Client: The target is a bacterial PIN domain-containing protein.

Target sequence: MTDFKRVFVDTSPIIYYLENSALYRDKIKHFFEMCLDNNIEIVTSTITVEEYLVFPYASGRMEFADNFKRFIAYMNIQVIEIDCEIAEQAAKIRGKFKHFKAMDSLQIAAAKVSKCDMFFTNDKQLKQEKELPCMTMDDL

Starting nanobody sequence: EVQLVESGGGQVETGGSLRLSCQASGSIFDIYAMAWFRQRPGKEREFVATIFSYSDDTTYGSSVKGRFTISRDNAKSTVYLQMNSLKPEDTAVYYCYAYEIGDQSWGQGTQVTVSS

A model of the two together, with the target as the first chain:
């Protein structure tokens, strides 16, 4: 089955699932179902909340915001707040990987500090951080 | 960063058609959605249409649904707004918008004027 128990999900897999990506929707759906069926904890951070909600607020399409909030609640996704410990870890990561964006480093740091054993994103460059296993949509 | 350049605005008579174009450049690979907004005289900027990068799903503001069509040409990194059956109330500055995760970009706008 799988060898991880606690997966941090970045913003992009959530977007692709909730917005019905034709390319990825079914694969990501099966991933989330597998997590539920195997009692794998799903974790994200307040950065994901901010990143997802930008478009609903910019466009006035608040049904997308409502759907996101219901999804988080329905899937029992743990949302990690960004604190000083996470910020310092993110600085260490970004200092090592000059092409990582600040928000990506914070997401990886949140995953590490909260003891996730898998990181799920769309950005293959984040696989360069090897202390935390990283999967992308292509790995599904 | 994404840069957006609109074109295709102008004057048209009621019932006429125009096609707006928005060409995106820069770091375009992570654009999640592209959209058109407009600002009518004396009004706040309002949503017109959006197209999502991965689903071909489109949505429209109620005042334009059935008359406007948003589409894209990925080879040219360009999004279009086909505006048919234009009315004087469609007179506005039309803005292109791009959402990428953690960022957003606006074009400078193109004027559309619909005369009686």
């Amino acid at each position: 089955m799988t060898d991880f128990k606690r997966v941090f999900v970045d913003t992009s897999p959530i977007i692709y699932y909730l917005e019905n990506s034709a390319l990825y929707r079914d694969k990501i759906k099966h991933f989330f179902e597998m997590c539920l069926d195997n009692n794998i904890e799903i974790v994200t951070s307040t950065i994901t909340v901010e990143e997802y909600l930008v478009f609903p607020y910019a466009s006035g399409r608040m049904e997308f915001a409502d759907n996101f909030k219901r999804f988080i609640a329905y899937m029992n996704i743990q949302v990690i707040e960004i604190d000083c410990e996470i910020a310092e870890q993110a600085a260490k990561i970004r200092g090592k990987f000059k092409h990582f964006k600040a928000m990506d480093s914070l997401q990886i740091a949140a995953a590490k500090v909260s003891k996730c054993d898998m990181f799920f994103t769309n950005d293959k460059q984040l696989k360069q951080e090897k202390e935390l296993p990283c999967m992308t949509m292509d790995d599904l | 960063e994404v840069q957006l350049v609109e074109s295709g605005g102008g004057q048209v008579e009621t019932g006429g058609s125009l096609r707006l174009s928005c060409q995106a450049s820069g770091s375009i690979f992570d654009i999640y959605a592209m959209a058109w907004f407009r600002q009518r005289p004396g009004k706040e900027r309002e949503f017109v249409a959006t197209i999502f990068s991965y689903s071909d799903d489109t949505t429209y503001g109620s005042s334009v649904k059935g008359r406007f069509t948003i589409s894209r040409d990925n080879a040219k990194s360009t999004v279009y707004l086909q505006m048919n059956s234009l009315k004087p109330e469609d007179t506005a500055v039309y803005y292109c918008y791009a959402y990428e995760i953690g960022d957003q970009s606006w074009g400078q706008g193109t004027q559309v004027t619909v005369s009686s």

Consultant: Nothing here comes from an experiment; the structures and all effects on binding are computed predictions.

Client: Numbering each chain sequentially, what does mutating the binder's Glu100 to Lys in CDR3 do?

Consultant: Predicted binding stays about the same. The starting design has no reliable placement on the target, and Lys100 finds no consistent partner there. The mutation is not kept.

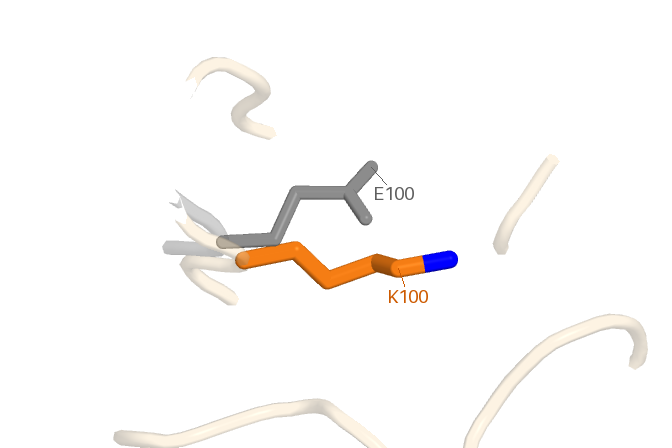
Binder Glu100 to Lys, with the old side chain gray and the new one orange; target residues, blue in close-ups, are too distant to appear here. The close-ups each come from a single predicted structure, whose polar contacts are dashed; the text follows the consensus of the predictions, so the two can differ.

Client: What about Tyr97 to Arg, also in CDR3?

Consultant: This variant is predicted to bind more weakly than the start. Neither settles into a trustworthy pose, so contacts cannot explain the difference. Tyr97 stays.

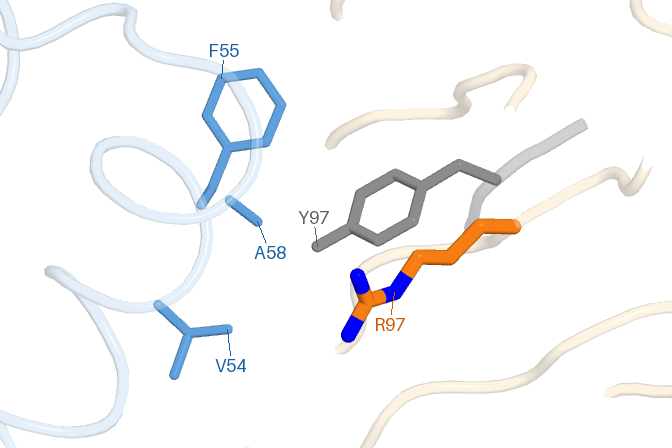
Binder Tyr97 to Arg, with target Val54, Phe55 and Ala58.

Client: And Ala33 to Val in CDR1?

Consultant: The modelled interaction gets much stronger. The nanobody now has a credible pose, with Val33 against the target's Phe55. Valine's two extra methyl groups plausibly give that aromatic ring a better nonpolar surface to rest on. This becomes the best design so far.

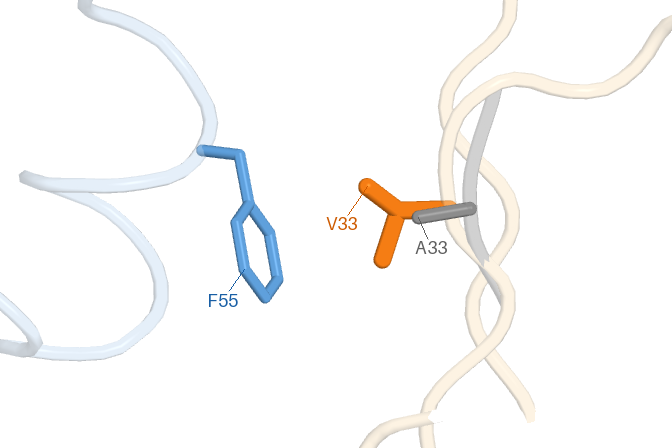
Binder Ala33 to Val, with target Phe55.

Client: With Val33 in place, how does Ile28 to Thr in CDR1 fare?

Consultant: It is expected to make little difference. Neither side chain holds a contact with the target, which probably explains why a smaller, more polar residue is tolerated. Ile28 remains.

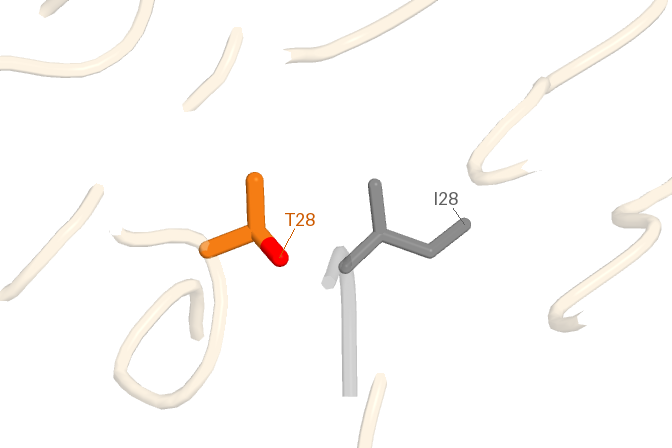
Binder Ile28 to Thr, with the old binder laid onto the new pose and no target residue close enough to draw.

Client: What happens with Ser55 to Asn in CDR2?

Consultant: That is predicted to diminish binding sharply. Serine only grazes the target's Glu19 and Asn20; asparagine grazes those and Ser21. Meanwhile, the binder's neighbouring Tyr54 loses its packing against target Ile15. The larger side chain may shift the loop while gaining no firm contact of its own. Ser55 stays.

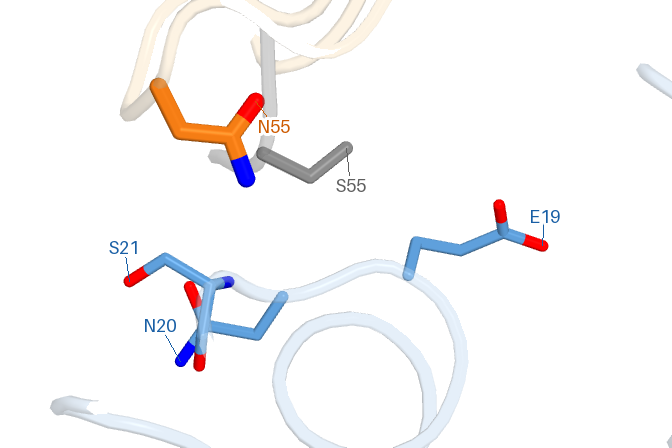
Binder Ser55 to Asn, with target Glu19, Asn20 and Ser21.

Client: How about Tyr32 to Trp in CDR1?

Consultant: The variant is predicted to bind more tightly. Tyrosine lies against the target's Ile15 and Glu19, whereas tryptophan packs against target Ile15 and Tyr52 and hydrogen-bonds to Glu19. Its indole seems to suit this patch, offering a broad ring to the hydrophobic side chains and an NH to the carboxylate. Although binder Thr59 stops packing against target Arg61, Trp32 joins Val33 in the best design so far.

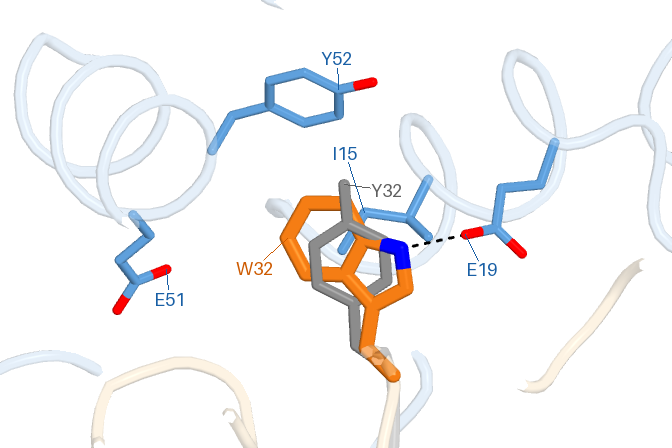
Binder Tyr32 to Trp, with target Ile15, Glu19, Glu51 and Tyr52.

Client: And Trp32 to Phe at that same position?

Consultant: The modelled interaction gets weaker. Phenylalanine rests against the target's Ile15 and Glu19, but no longer reaches target Tyr52, and its ring has no donor for the Glu19 hydrogen bond. Those losses are the likely cause, and Trp32 is retained.

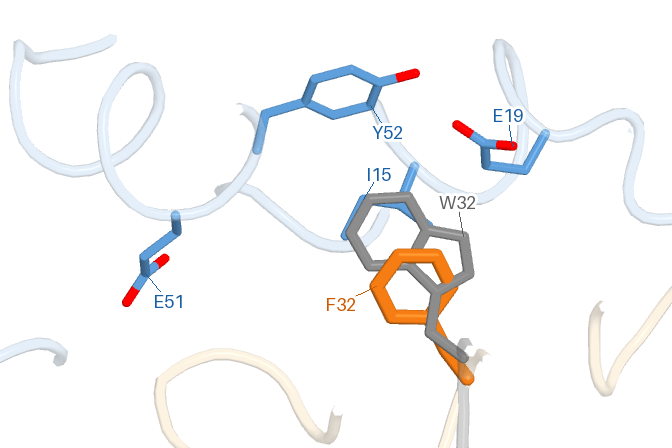
Binder Trp32 to Phe, with target Ile15, Glu19, Glu51 and Tyr52.

Client: What does Ser53 to Thr in CDR2 do?

Consultant: It leaves predicted binding essentially unchanged. Serine just brushes the target's Glu19 and threonine has no lasting contact, so little appears to be at stake. The design keeps Ser53.

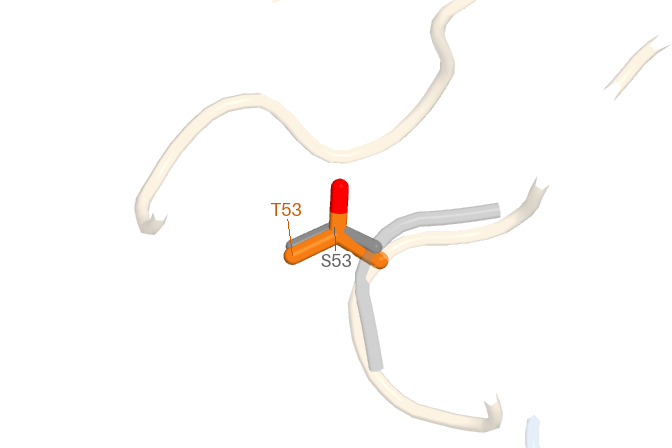
Binder Ser53 to Thr, with no target residue near enough to show.

Client: And Phe29 to Ser in CDR1?

Consultant: This is expected neither to help nor to hurt. Losing an aromatic ring is a big chemical change, but neither residue steadily engages the target. Phe29 stays.

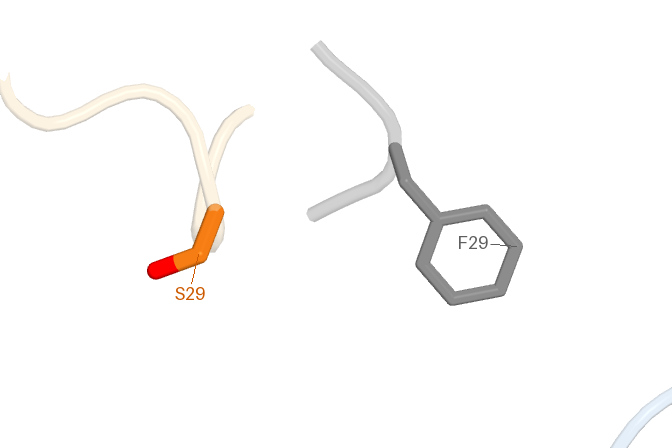
Binder Phe29 to Ser, with the old binder overlaid on the new pose and no target residue within drawing range.

Client: How does Ile101 to Asn in CDR3 compare?

Consultant: It is predicted to diminish binding. Isoleucine nestles among the target's Thr11, Ser12, Ile15 and Glu51, and asparagine holds none of these contacts. The hydrogen bond from binder Trp32 to target Glu19 also disappears. A branched hydrocarbon apparently fits this helical surface better than a polar amide, so Ile101 remains.

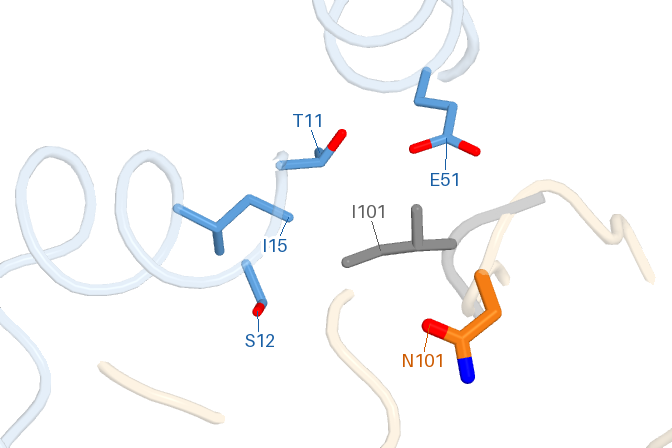
Binder Ile101 to Asn, with target Thr11, Ser12, Ile15 and Glu51.

Client: What about Phe52 to Asp in CDR2?

Consultant: That is expected to hurt badly. Phenylalanine packs against the target's Glu19, Phe55 and Phe64. Aspartate gives this up and puts a negative charge beside Glu19, which also loses its hydrogen bond with binder Trp32. Lost aromatic packing and charge repulsion probably both contribute, outweighing renewed packing between binder Thr59 and target Arg61. Phe52 is kept.

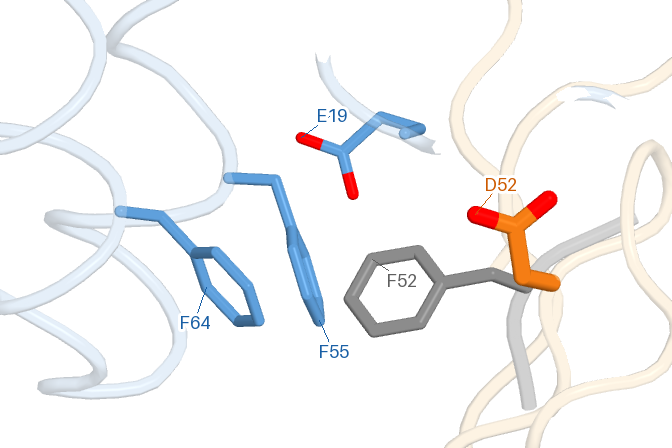
Binder Phe52 to Asp, with target Glu19, Phe55 and Phe64.

Client: And Ile28 to Thr again, now with Trp32 present?

Consultant: The modelled interaction is about as strong as that of the best design so far. Both residues again lack a stable target contact, and the mutation is not carried forward.

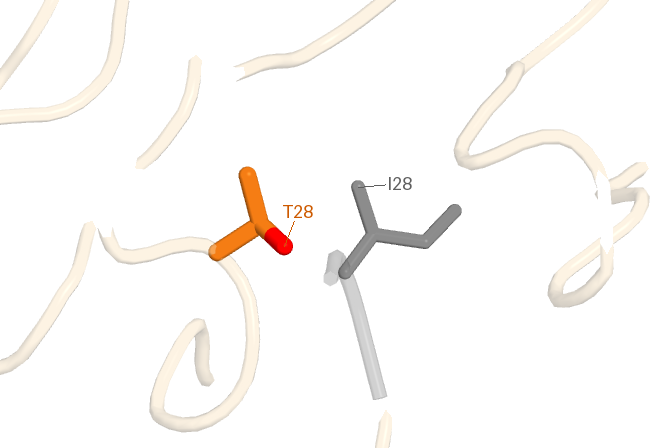
Binder Ile28 to Thr, with the old binder superimposed on the new pose and no target residue close enough to appear.

Client: What comes of Tyr97 to Trp in CDR3?

Consultant: This variant is predicted to bind far more weakly. Tyrosine sits against the target's Phe55; tryptophan keeps that contact and adds target Ala58, while binder Thr59 gains packing against target Arg61. However, the binder's Phe37, Phe47 and Gln104 lose their packing against target Ser59, Arg61 and Val54, respectively. The bulkier ring may wedge the surrounding surfaces apart. Tyr97 stays.

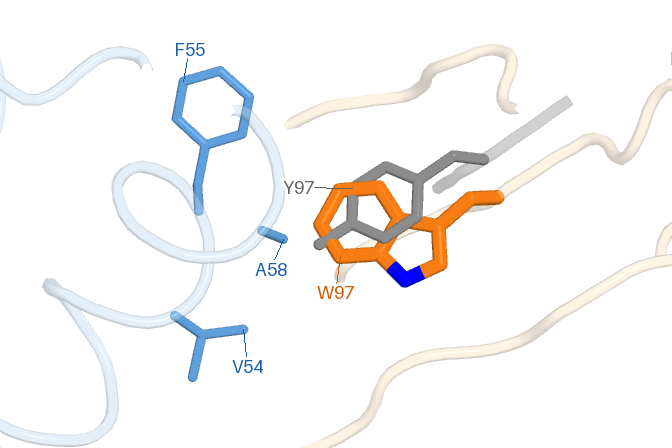
Binder Tyr97 to Trp, with target Val54, Phe55 and Ala58.

Client: How about Trp32 to Arg in CDR1?

Consultant: The modelled interaction gets much weaker. Arginine keeps tryptophan's packing against the target's Ile15 and Tyr52, lies against and forms a salt bridge with target Glu19, and hydrogen-bonds to the target backbone at Glu51 and Tyr52. Binder Ser55 and Thr59 also gain packing against target Asn20 and Arg61, respectively. These contacts do not explain the drop. Possibly, pulling a charged, flexible side chain out of water costs more than the new bonds repay. Trp32 remains.

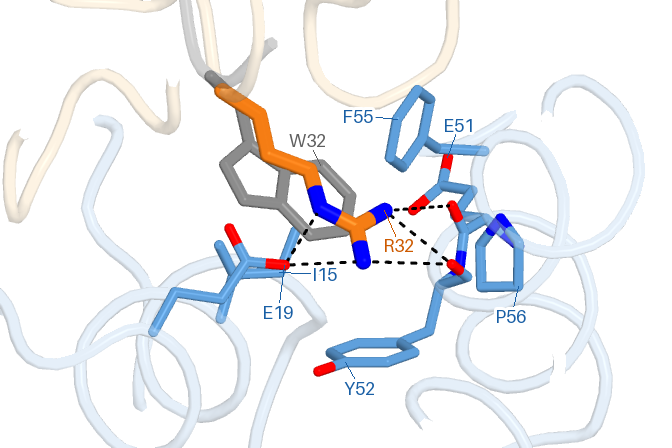
Binder Trp32 to Arg, with target Ile15, Glu19, Glu51, Tyr52, Phe55 and Pro56.

Client: And Ser55 to Leu in CDR2?

Consultant: It is expected to hurt. Where serine only skims the target's Glu19, leucine packs against target Asn20 and Ala22. But Glu19 loses both its hydrogen bond with binder Trp32 and its packing with binder Phe52. As with asparagine, a larger residue here seems to disturb contacts elsewhere, so Ser55 is kept.

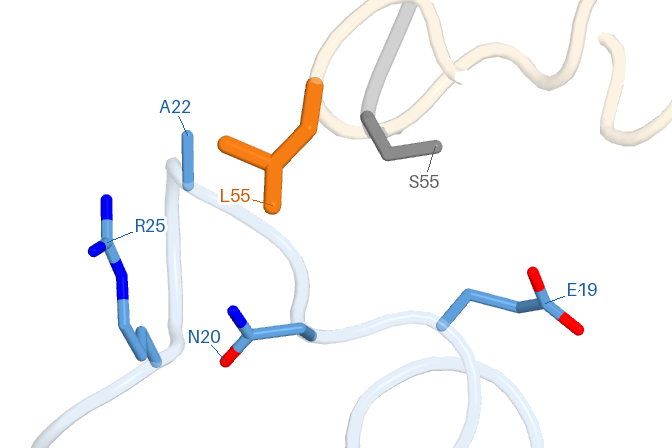
Binder Ser55 to Leu, with target Glu19, Asn20, Ala22 and Arg25.

Client: What does Tyr97 to Met in CDR3 do?

Consultant: The mutation is predicted to diminish binding greatly. Tyrosine rests on the target's Phe55, but with methionine the nanobody can no longer be placed reliably. A flexible chain may be a poor substitute for the flat ring, though there are no new contacts to confirm that. Tyr97 is retained.

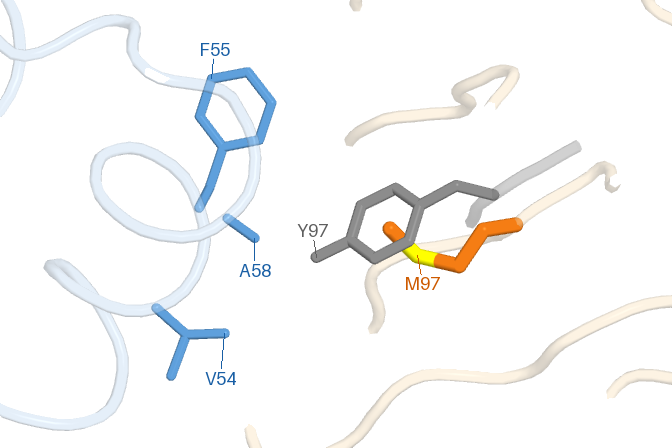
Binder Tyr97 to Met, with target Val54, Phe55 and Ala58.

Client: And Tyr99 to His, also in CDR3?

Consultant: The variant is predicted to bind much more weakly. Histidine preserves tyrosine's hydrogen bond to the backbone of target Glu51 and its packing against target Val54, and adds target Phe55. Binder Thr59 gains packing against target Arg61, too. Yet binder Trp32 loses its hydrogen bond to target Glu19, and binder Ile101 loses its packing against Glu51. These indirect losses may account for the decline. Tyr99 stays.

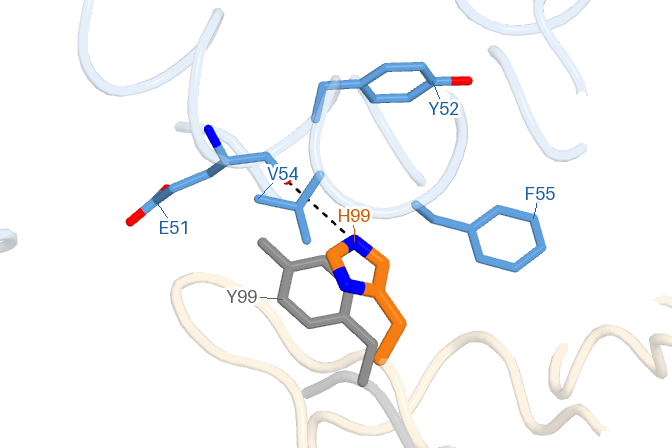
Binder Tyr99 to His, with target Glu51, Tyr52, Val54 and Phe55.

Client: Which design comes out best overall?

Consultant: The one carrying Ala33 to Val and Tyr32 to Trp. It is predicted to bind far more tightly than the start, with moderate confidence in the modelled interface.

Its sequence: EVQLVESGGGQVETGGSLRLSCQASGSIFDIWVMAWFRQRPGKEREFVATIFSYSDDTTYGSSVKGRFTISRDNAKSTVYLQMNSLKPEDTAVYYCYAYEIGDQSWGQGTQVTVSS

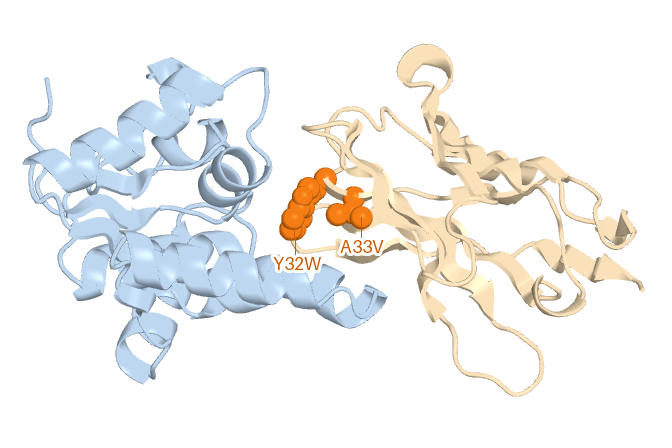
The whole final complex, with the target pale blue, the binder pale orange and the side chains that differ from the start as orange spheres.

Client: So what does this target want from a binder?

Consultant: The predictions favor nonpolar and aromatic packing around the target's Phe55, supplied by binder Val33, Phe52 and Tyr97, with Thr50 alongside. At binder position 32 they favor tryptophan, which spans target Ile15 and Tyr52 while donating a hydrogen bond to target Glu19. In CDR3, they prefer tyrosine at 99 and a hydrophobic residue such as isoleucine at 101. The binder's Tyr54, Thr59 and Gln104 and its framework residues Phe37, Phe47 and Tyr60 complete the modelled interface, though no variant tests them directly.

They argue against an acidic residue at binder position 52, beside the target's Glu19, against arginine or phenylalanine at 32, and against enlarging binder Ser55 or replacing Tyr97. The mutations at binder positions 28, 29, 53 and 100 make little predicted difference. Extra local contacts are no guarantee here: several variants gain them, lose contacts elsewhere and are predicted to bind more weakly.